Reading an antibody interface against lumazine-binding protein

The target is a lumazine-binding protein from Sphingomonadaceae, with this sequence: MTDLSNGFGDHAEIARLIGRYVDGARAGDSGPMREVFSDEATICGFLGPDKFAGPIEMLFAYVDGAGPSPDIVVSIRSIQCLDGIASAVVAARHWGGHDFEDILSFVKFGAEWKIVAKTFRLVA

The starting binder is an antibody Fv, with these heavy and light chains: VH: EVQLVESGGGLVQPGRSLRLSCTASGFTFDNSFVSWVRQAPGKGLEWVAEILHNDPIDHTEYAESVKGRFTISRDDSKSIVYLQMNSLRTEDTALYYCTRGDLDYDFEIHDVKLGMQVWGKGTTVTVSS VL: DIQMTQSPSSVSASVGDRVTITCRASQSISSYLNWYQQKPGKAPKLLIYAASRLQSGVPSRFSGSGSGTDFTLTISSLQPEDFASYFCQQYQSDRRTFGGGTKVEME

Co-folded model of the target and the binder:
Amino acid sequence: MTDLSNGFGDHAEIARLIGRYVDGARAGDSGPMREVFSDEATICGFLGPDKFAGPIEMLFAYVDGAGPSPDIVVSIRSIQCLDGIASAVVAARHWGGHDFEDILSFVKFGAEWKIVAKTFRLVA
Amino acid sequence: EVQLVESGGGLVQPGRSLRLSCTASGFTFDNSFVSWVRQAPGKGLEWVAEILHNDPIDHTEYAESVKGRFTISRDDSKSIVYLQMNSLRTEDTALYYCTRGDLDYDFEIHDVKLGMQVWGKGTTVTVSS
Amino acid sequence: DIQMTQSPSSVSASVGDRVTITCRASQSISSYLNWYQQKPGKAPKLLIYAASRLQSGVPSRFSGSGSGTDFTLTISSLQPEDFASYFCQQYQSDRRTFGGGTKVEME
């Protein structure tokens, strides 16, 4: 585990978790995502008019079924860290031919950060 | 296009104060770190201070040589980062650059990157009696 | 603070030469190392991040290698625009430090 000594350490770790989540999206493989989402994690959002909400396993199944997105482009728009909790705004383009915006929530369990919620919308 | 413009440099006597401004255009500070890097005449680069946005308190860090005398701060409403320099010394004489980079992830190395990607032209501070 | 020792302090070279610059950290910095180029009278420019990754727009004649404490910047065939000063910078610590620089001069 690479841990920056002070200051930026939590922000860097949150960015790594987001990066692993996106690694899974790029590969069409939920494996990397399972490493960084907590068991209790949930997803809630809309695929156009359709609500997509429930346990995070719904995301994993979607990713495993949708296949790779090798051209995915991700922008971390913001990361906010408080002691033991965090949030991030992430924009993704070319994910399965679509664009998404995420708000992700994080909790630190002991020494490890995990993603505990994904809320999202389909942009195009 | 992202641009950074420094201002506020000048000639001051030792022990006095000066405030530098770094005005940004083309981006928000939300996931960007902004740094001050100085270069004394004919010398190398020295990192001075850095700020990363975070609520309720921004993350800041300072070089040991300036800690306690310099303060970095930001005003997102004006897209400005400040460097307040108190108790100036002759060894603070330098060209001061403002720099910016994004905290980002590289998919080839599967790790974060923290490069100073955008640099201003600098503002000169001369501390002399 | 992590000290970065850069060598040589200067090198005289001709167009077409292979130039190698080294940077040594006082403790392991994994691969958290940047290289910057500074042409006379200009602001520095990021060349390489993560020890070996070329920044967008940087020519392929530049390459970086190393991890831990020992790092190398190589210019495979020096071009006229490559006469400049080069600086390494570690970002393992939140107190970043630069190496002392290497000036690449025309012979």

Numbering runs sequentially along each chain and follows no antibody scheme. All the structures and binding effects here are computed by a prediction model, and none is measured in a laboratory.

The site spans the target's N-terminal loop, the helix that follows it, and a neighbouring strand. At the start, heavy-chain F33, E50, L52, H59 and L114 surround target F8 in the loop. Heavy-chain CDR3 lies along the helix from target H11 to D23, while heavy-chain D30 and N31 meet the strand. Light-chain CDR3 reaches target D3, N6 and G7. This starting design is our first running best.

We begin with Q to T at light-chain position 92, in CDR3. The predicted effect of this swap on binding is neutral. Glutamine hydrogen bonds to the backbone of target D3, whereas the shorter threonine only grazes target L4. Heavy-chain L114 also loses touch with target F8. Neither lost contact seems essential in this pose, and the running best is unchanged.

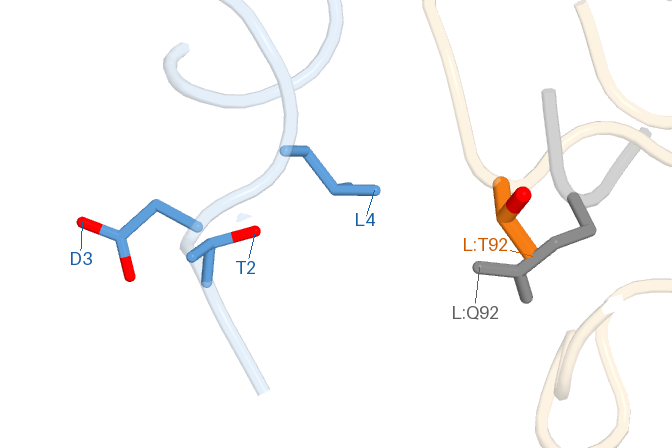
Q to T at light-chain position 92, with the old side chain in gray, the new one in orange, and target T2, D3 and L4 in blue. The close-ups each come from a single predicted structure, whose polar contacts are dashed; the text goes by what most predictions agree on, which may be fewer bonds.

The next design combines heavy-chain E to F at position 50, Y to S at position 105 and L to G at position 114. Compared with the running best, it produces far looser predicted binding. The original glutamate and leucine rest against target F8, while the tyrosine covers target R16, G19 and D23 and hydrogen bonds to D23. The variant cannot be placed reliably on the target. Stripping away two large side chains while adding bulk elsewhere plausibly spoils the fit, but we cannot blame any one swap.

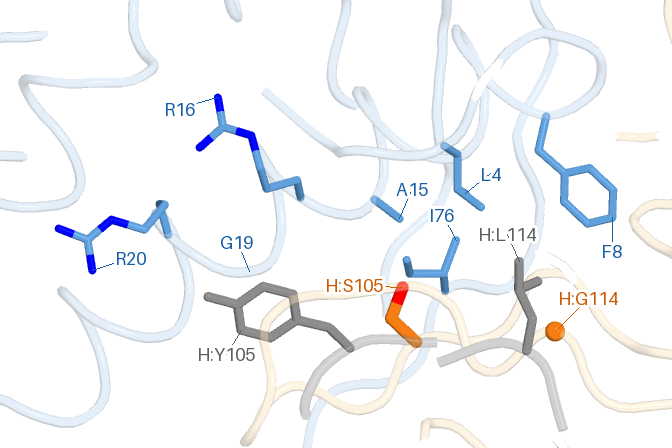
Heavy-chain Y to S at position 105 and L to G at position 114, near target F8, R16 and G19.

Now take D to E at heavy-chain position 55, L to F at heavy-chain position 103 and D to N at light-chain position 94. On this prediction, the swaps would make binding stronger. In CDR2, heavy-chain E55 leans on target Q80, where the aspartate made a hydrogen bond through its backbone. Heavy-chain F103 keeps the leucine's contacts with target H11 and A12 but gives up A15. Light-chain D94 touches target N6 and G7 and bonds to the G7 backbone; its replacement meets target L4, S5 and F8 and bonds to both backbone and side chain of S5.

An amide can donate hydrogen bonds as well as accept them, which may suit this loop, though the swaps share the credit. Elsewhere, light-chain Q92 now bonds to the backbone of target M1, and light-chain Y32 loses its bond to target R16. All three swaps carry forward as the running best.

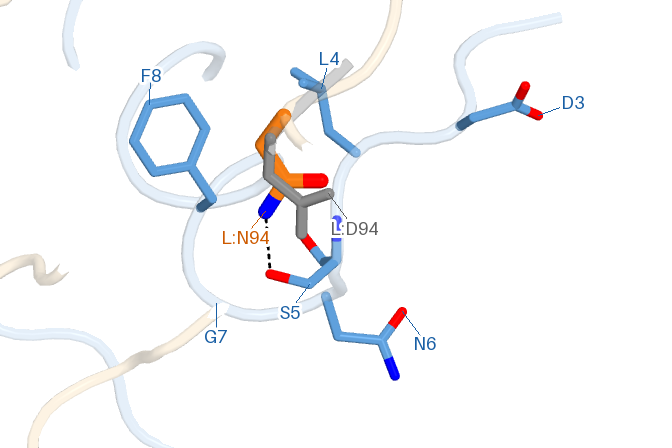
D to N at light-chain position 94, beside target residues D3 through F8.

On this new background comes Q to T at light-chain position 92 again. For this variant, we'd expect binding to be weaker than the running best's. Glutamine's bond to target M1 and its contact with T2 give way to a bond between the threonine's backbone and that of target L4. Light-chain N94 loses its bonds to target S5, and heavy-chain Y105 sits less snugly against target D23. The disturbance along the loop may explain the cost, and glutamine stays. Notice that the same swap can have different effects once its neighbours change.

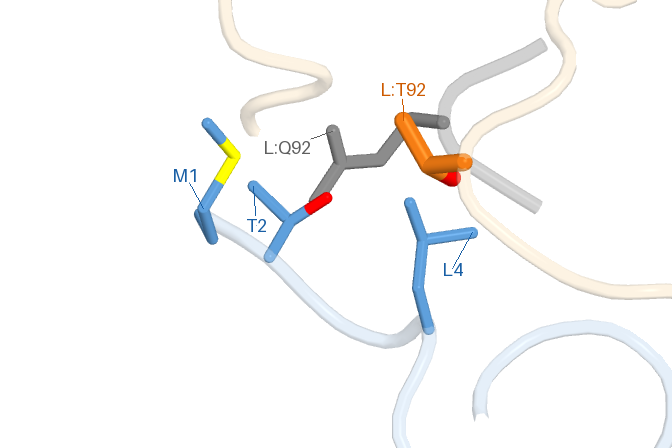
Q to T at light-chain position 92, with target M1, T2 and L4.

Next is S to Q at light-chain position 93, whose modelled effect on binding is neutral. Both side chains merely brush target D3 and L4, so the added length finds no partner. Heavy-chain Y105 again loosens its fit against target D23, suggesting that this loss alone matters little. The running best keeps serine.

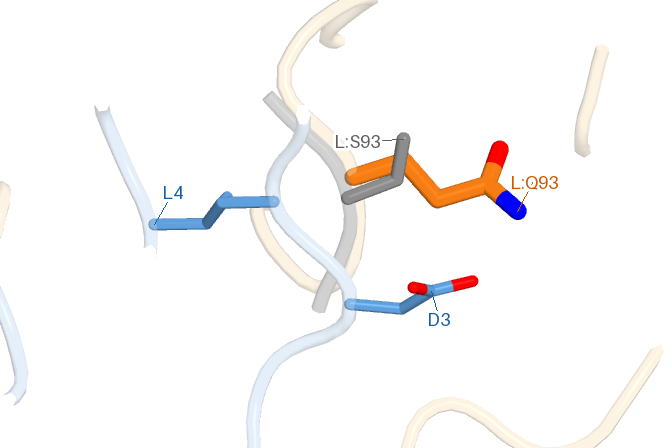
S to Q at light-chain position 93, with target D3 and L4.

Q to Y at light-chain position 92, compared with the running best, produces looser predicted binding. The ring settles against target D3 in place of glutamine's contacts with M1 and T2. Further away, hydrogen bonds disappear between heavy-chain N54 and target H11 and between heavy-chain Y105 and target D23. Light-chain Y32 regains its bond to target R16, but the gains apparently fall short, and the swap is dropped.

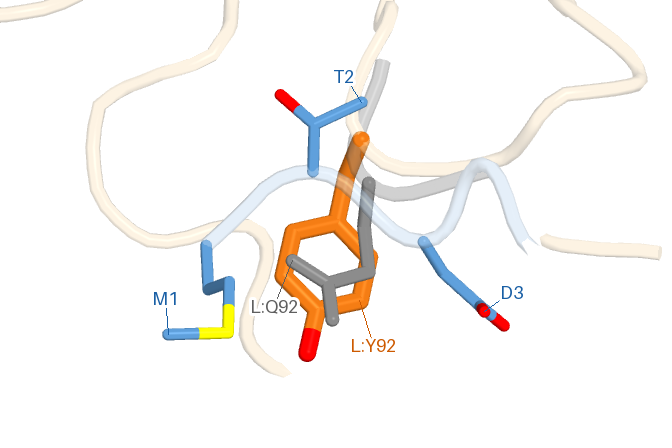
Q to Y at light-chain position 92, with target M1, T2 and D3.

Consider Y to V at heavy-chain position 105. On this prediction, the swap would make binding far weaker. Tyrosine lies across target R16, G19 and D23, with a hydrogen bond to D23, while the valine variant has no dependable bound arrangement. A glycine such as target G19 leaves room on a helix for a broad ring. Valine probably cannot span that surface, and its side chain cannot hydrogen bond. Tyrosine stays.

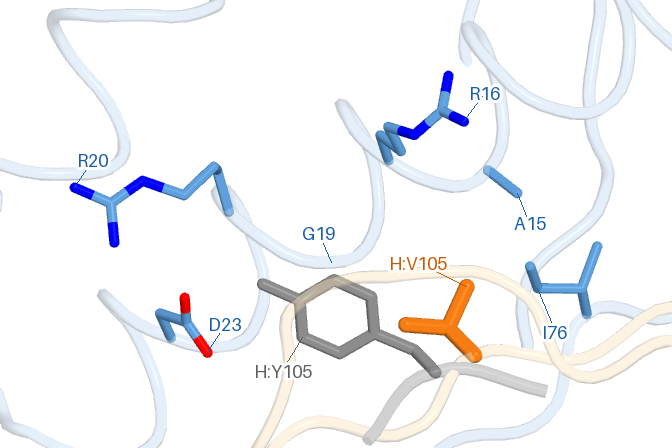
Y to V at heavy-chain position 105, near target A15, R16, G19 and D23.

For the design with V to P at heavy-chain position 112, we'd expect binding to be stronger than the running best's. Valine touches target A15 and R16 on the helix, whereas proline bridges target L4 in the loop and A12 in the helix. Proline restricts the backbone and offers a compact nonpolar ring, so it may hold CDR3 in a shape that fits this junction.

The whole binder shifts. Heavy-chain F103 gains target A15 and heavy-chain N31 bonds to the backbone of target I79, while heavy-chain D30 and E50 leave target S78 and F8, respectively. The benefit may therefore be spread across the interface. This design becomes the running best, and its shifted contacts are our new reference.

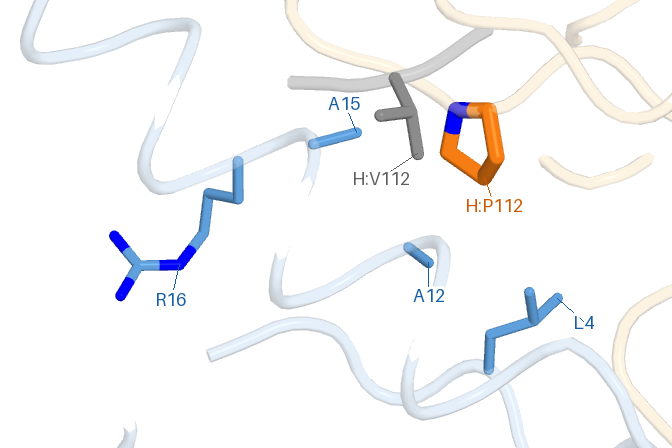
V to P at heavy-chain position 112, with target L4, A12, A15 and R16.

The following design has light-chain S to N at position 30, Y to V at position 91 and Q to S at position 92. Their predicted effect on binding is strongly negative. In the running best, light-chain S30 hydrogen bonds to target D3, and the backbone of light-chain Y91 bonds to target N6. Light-chain Q92 bonds to the backbone of target D3 and holds target S5 through both backbone and side chain. The variant yields no trustworthy complex. The swaps probably disrupt this polar network, though their separate roles are unknown, and none is kept.

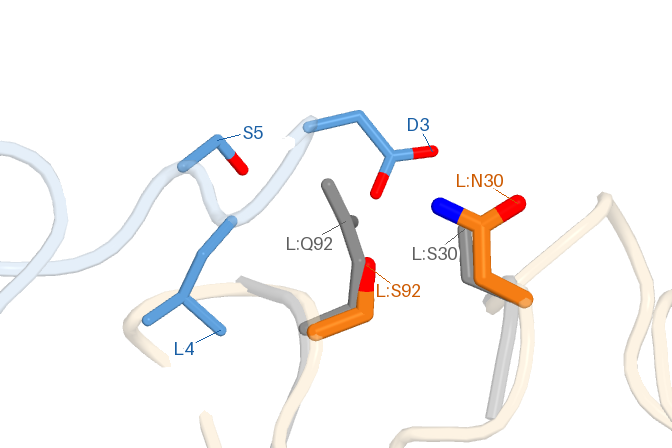
Light-chain Q to S at position 92 and S to N at position 30, with the variant laid onto the earlier pose beside target D3, L4 and S5.

Y to M at heavy-chain position 105, set against the running best, produces far looser modelled binding. Since the shift, tyrosine lies against target A15 and R16 without its bond to D23. With methionine, the binder's placement becomes uncertain. Neither a short branched side chain nor a long flexible one has replaced tyrosine, which suggests that the flat, rigid ring matters beyond simple hydrophobicity. The running best stands.

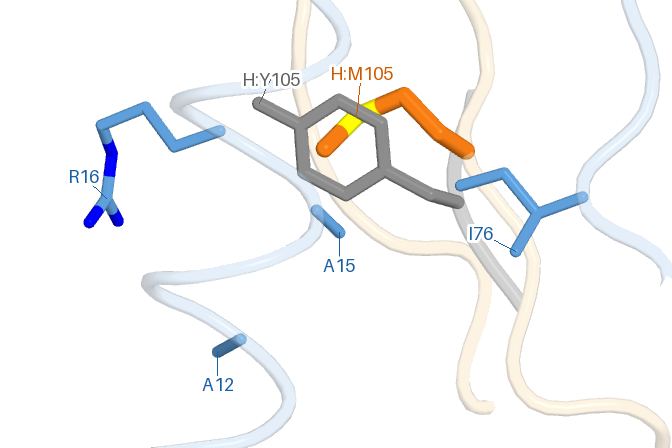
Y to M at heavy-chain position 105, with target A12, A15, R16 and I76.

Turn to Y to N at light-chain position 32, in CDR1. On this prediction, the swap would make binding much weaker. Tyrosine supports target D3 and L4, while the smaller asparagine makes no lasting contact. Heavy-chain P112 also loses target A12, light-chain S30 loses its bond to target D3, and the backbone of light-chain Q92 loses a bond to target S5. The ring seems to act as a shelf that positions the loop for other residues, and it is retained.

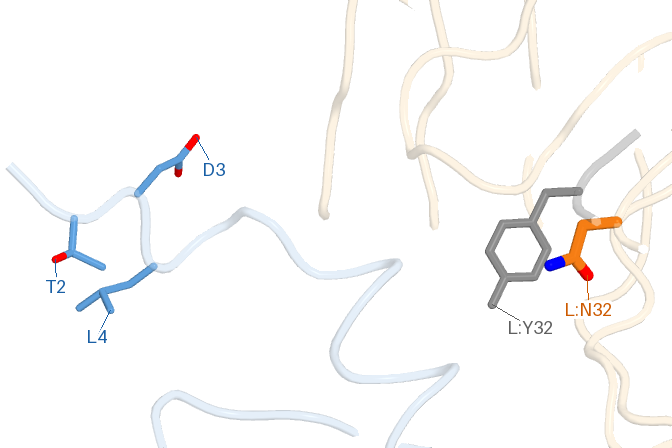
Y to N at light-chain position 32, with target T2, D3 and L4.

For Y to T at light-chain position 91, we'd expect binding to be far weaker than the running best's. Tyrosine bonds to target N6 through its backbone; threonine has no consistent contact, and the binder adopts a different pose. The contacts alone do not explain this, since threonine has the same backbone groups. Perhaps the ring supports the antibody's own loops. The swap is set aside.

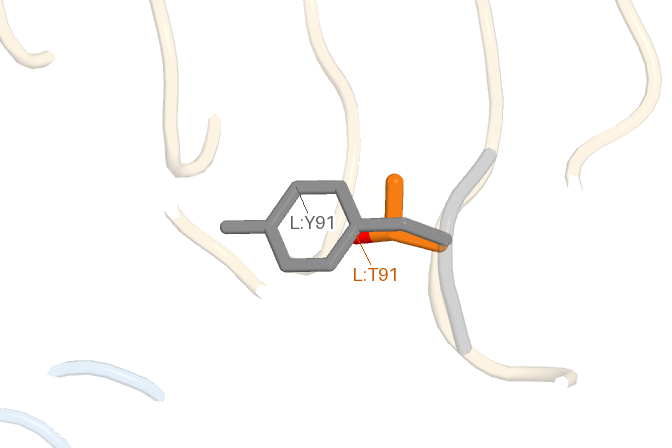
Y to T at light-chain position 91, with the old binder laid onto the new pose and no target residue close enough to draw.

We return to Q to Y at light-chain position 92, now in the shifted pose. The computed effect on binding is strongly negative. Glutamine's hydrogen bonds with target D3 and S5 are replaced by a ring resting on D3, and light-chain S30 loses its bond to that same residue. The penalty is larger than before, plausibly because glutamine now has a richer network to lose. It stays in place.

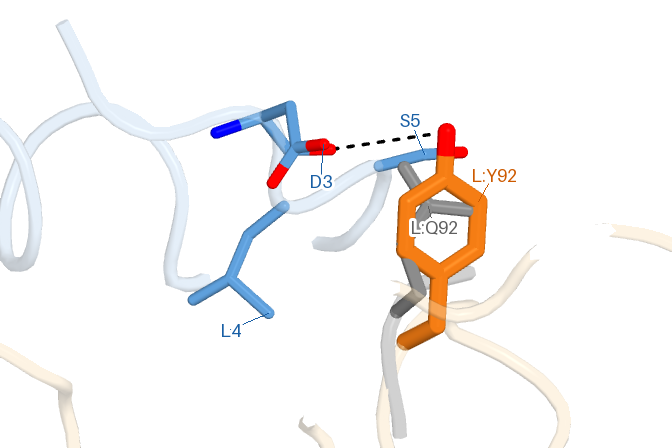
Q to Y at light-chain position 92, with target D3, L4 and S5.

Another design combines heavy-chain F to M at position 33, L to F at position 52 and P to E at position 112. Compared with the running best, it produces much looser predicted binding. Beforehand, the phenylalanine touches target F8, the leucine touches target G7 and F8, and the proline touches target L4 and A12. Afterwards, no reliable pose emerges. Reshaping the pocket around target F8 or putting a charge against nonpolar residues could each be responsible. None of these swaps carries forward.

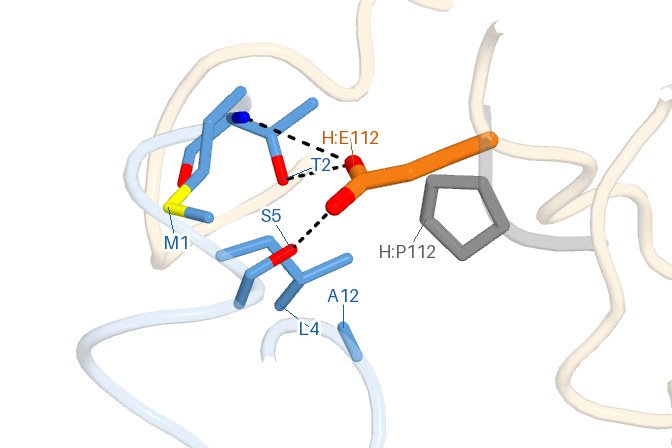
P to E at heavy-chain position 112, near target L4, S5 and A12.

Take F to Y at heavy-chain position 107, in CDR3. On this prediction, the swap would make binding far weaker. Phenylalanine nestles among target I18, G19, V74 and I76, between helix and strand. Tyrosine instead lies against target R26 and hydrogen bonds to it. The binder shifts, and heavy-chain N31 and F103 lose their respective bond and contact with target I79. The nonpolar patch probably cannot accommodate the hydroxyl, and the new bond does not appear to repay the lost burial. Phenylalanine stays.

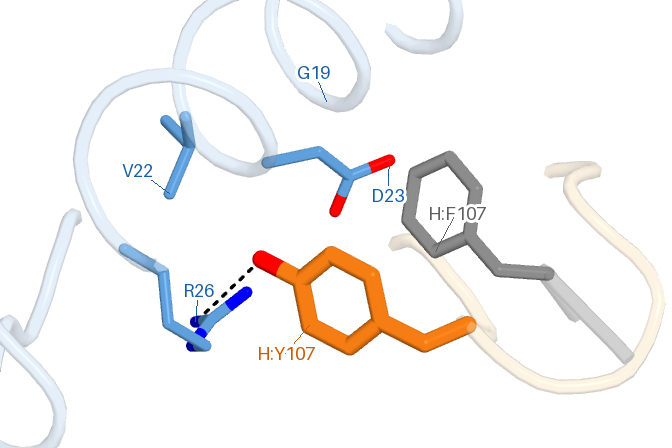
F to Y at heavy-chain position 107, with the old binder laid onto the new pose beside target G19, V22, D23 and R26.

The best design overall carries heavy-chain E55, F103 and P112 with light-chain N94, and is predicted to bind far more strongly than the start. Its sequences are: VH: EVQLVESGGGLVQPGRSLRLSCTASGFTFDNSFVSWVRQAPGKGLEWVAEILHNEPIDHTEYAESVKGRFTISRDDSKSIVYLQMNSLRTEDTALYYCTRGDFDYDFEIHDPKLGMQVWGKGTTVTVSS VL: DIQMTQSPSSVSASVGDRVTITCRASQSISSYLNWYQQKPGKAPKLLIYAASRLQSGVPSRFSGSGSGTDFTLTISSLQPEDFASYFCQQYQSNRRTFGGGTKVEME

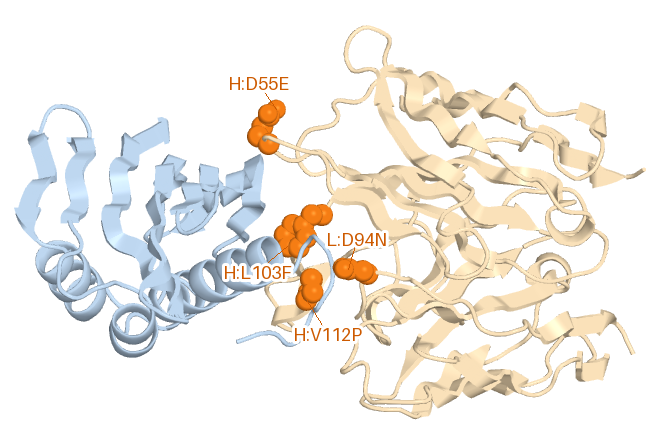
The whole final complex, with the target in pale blue, the binder in pale orange, and side chains that differ from the start as orange spheres.

Against the target's helix and strand, the predictions favor rings in heavy-chain CDR3: tyrosine at 105 over target A15 and R16, phenylalanine at 107 in the nonpolar patch, and proline at 112 between target L4 and A12. Heavy-chain F103 reaches loop, helix and strand, though its benefit is never isolated. Nonpolar heavy-chain F33, L52 and L114 enclose target F8, while heavy-chain N31 and H110 supply hydrogen bonds.

Along the target's N-terminal loop, the predictions favor light-chain tyrosines at 32 and 91 and glutamine at 92. Light-chain S30 and N94 add polar contacts whose individual value is untested, and light-chain position 93 accepts either serine or glutamine in the background tried. The swaps to avoid, on these predictions, are those that remove the interface tyrosine rings, add a hydroxyl at heavy-chain 107, or trade the hydrogen bonds of light-chain Q92 for aromatic bulk.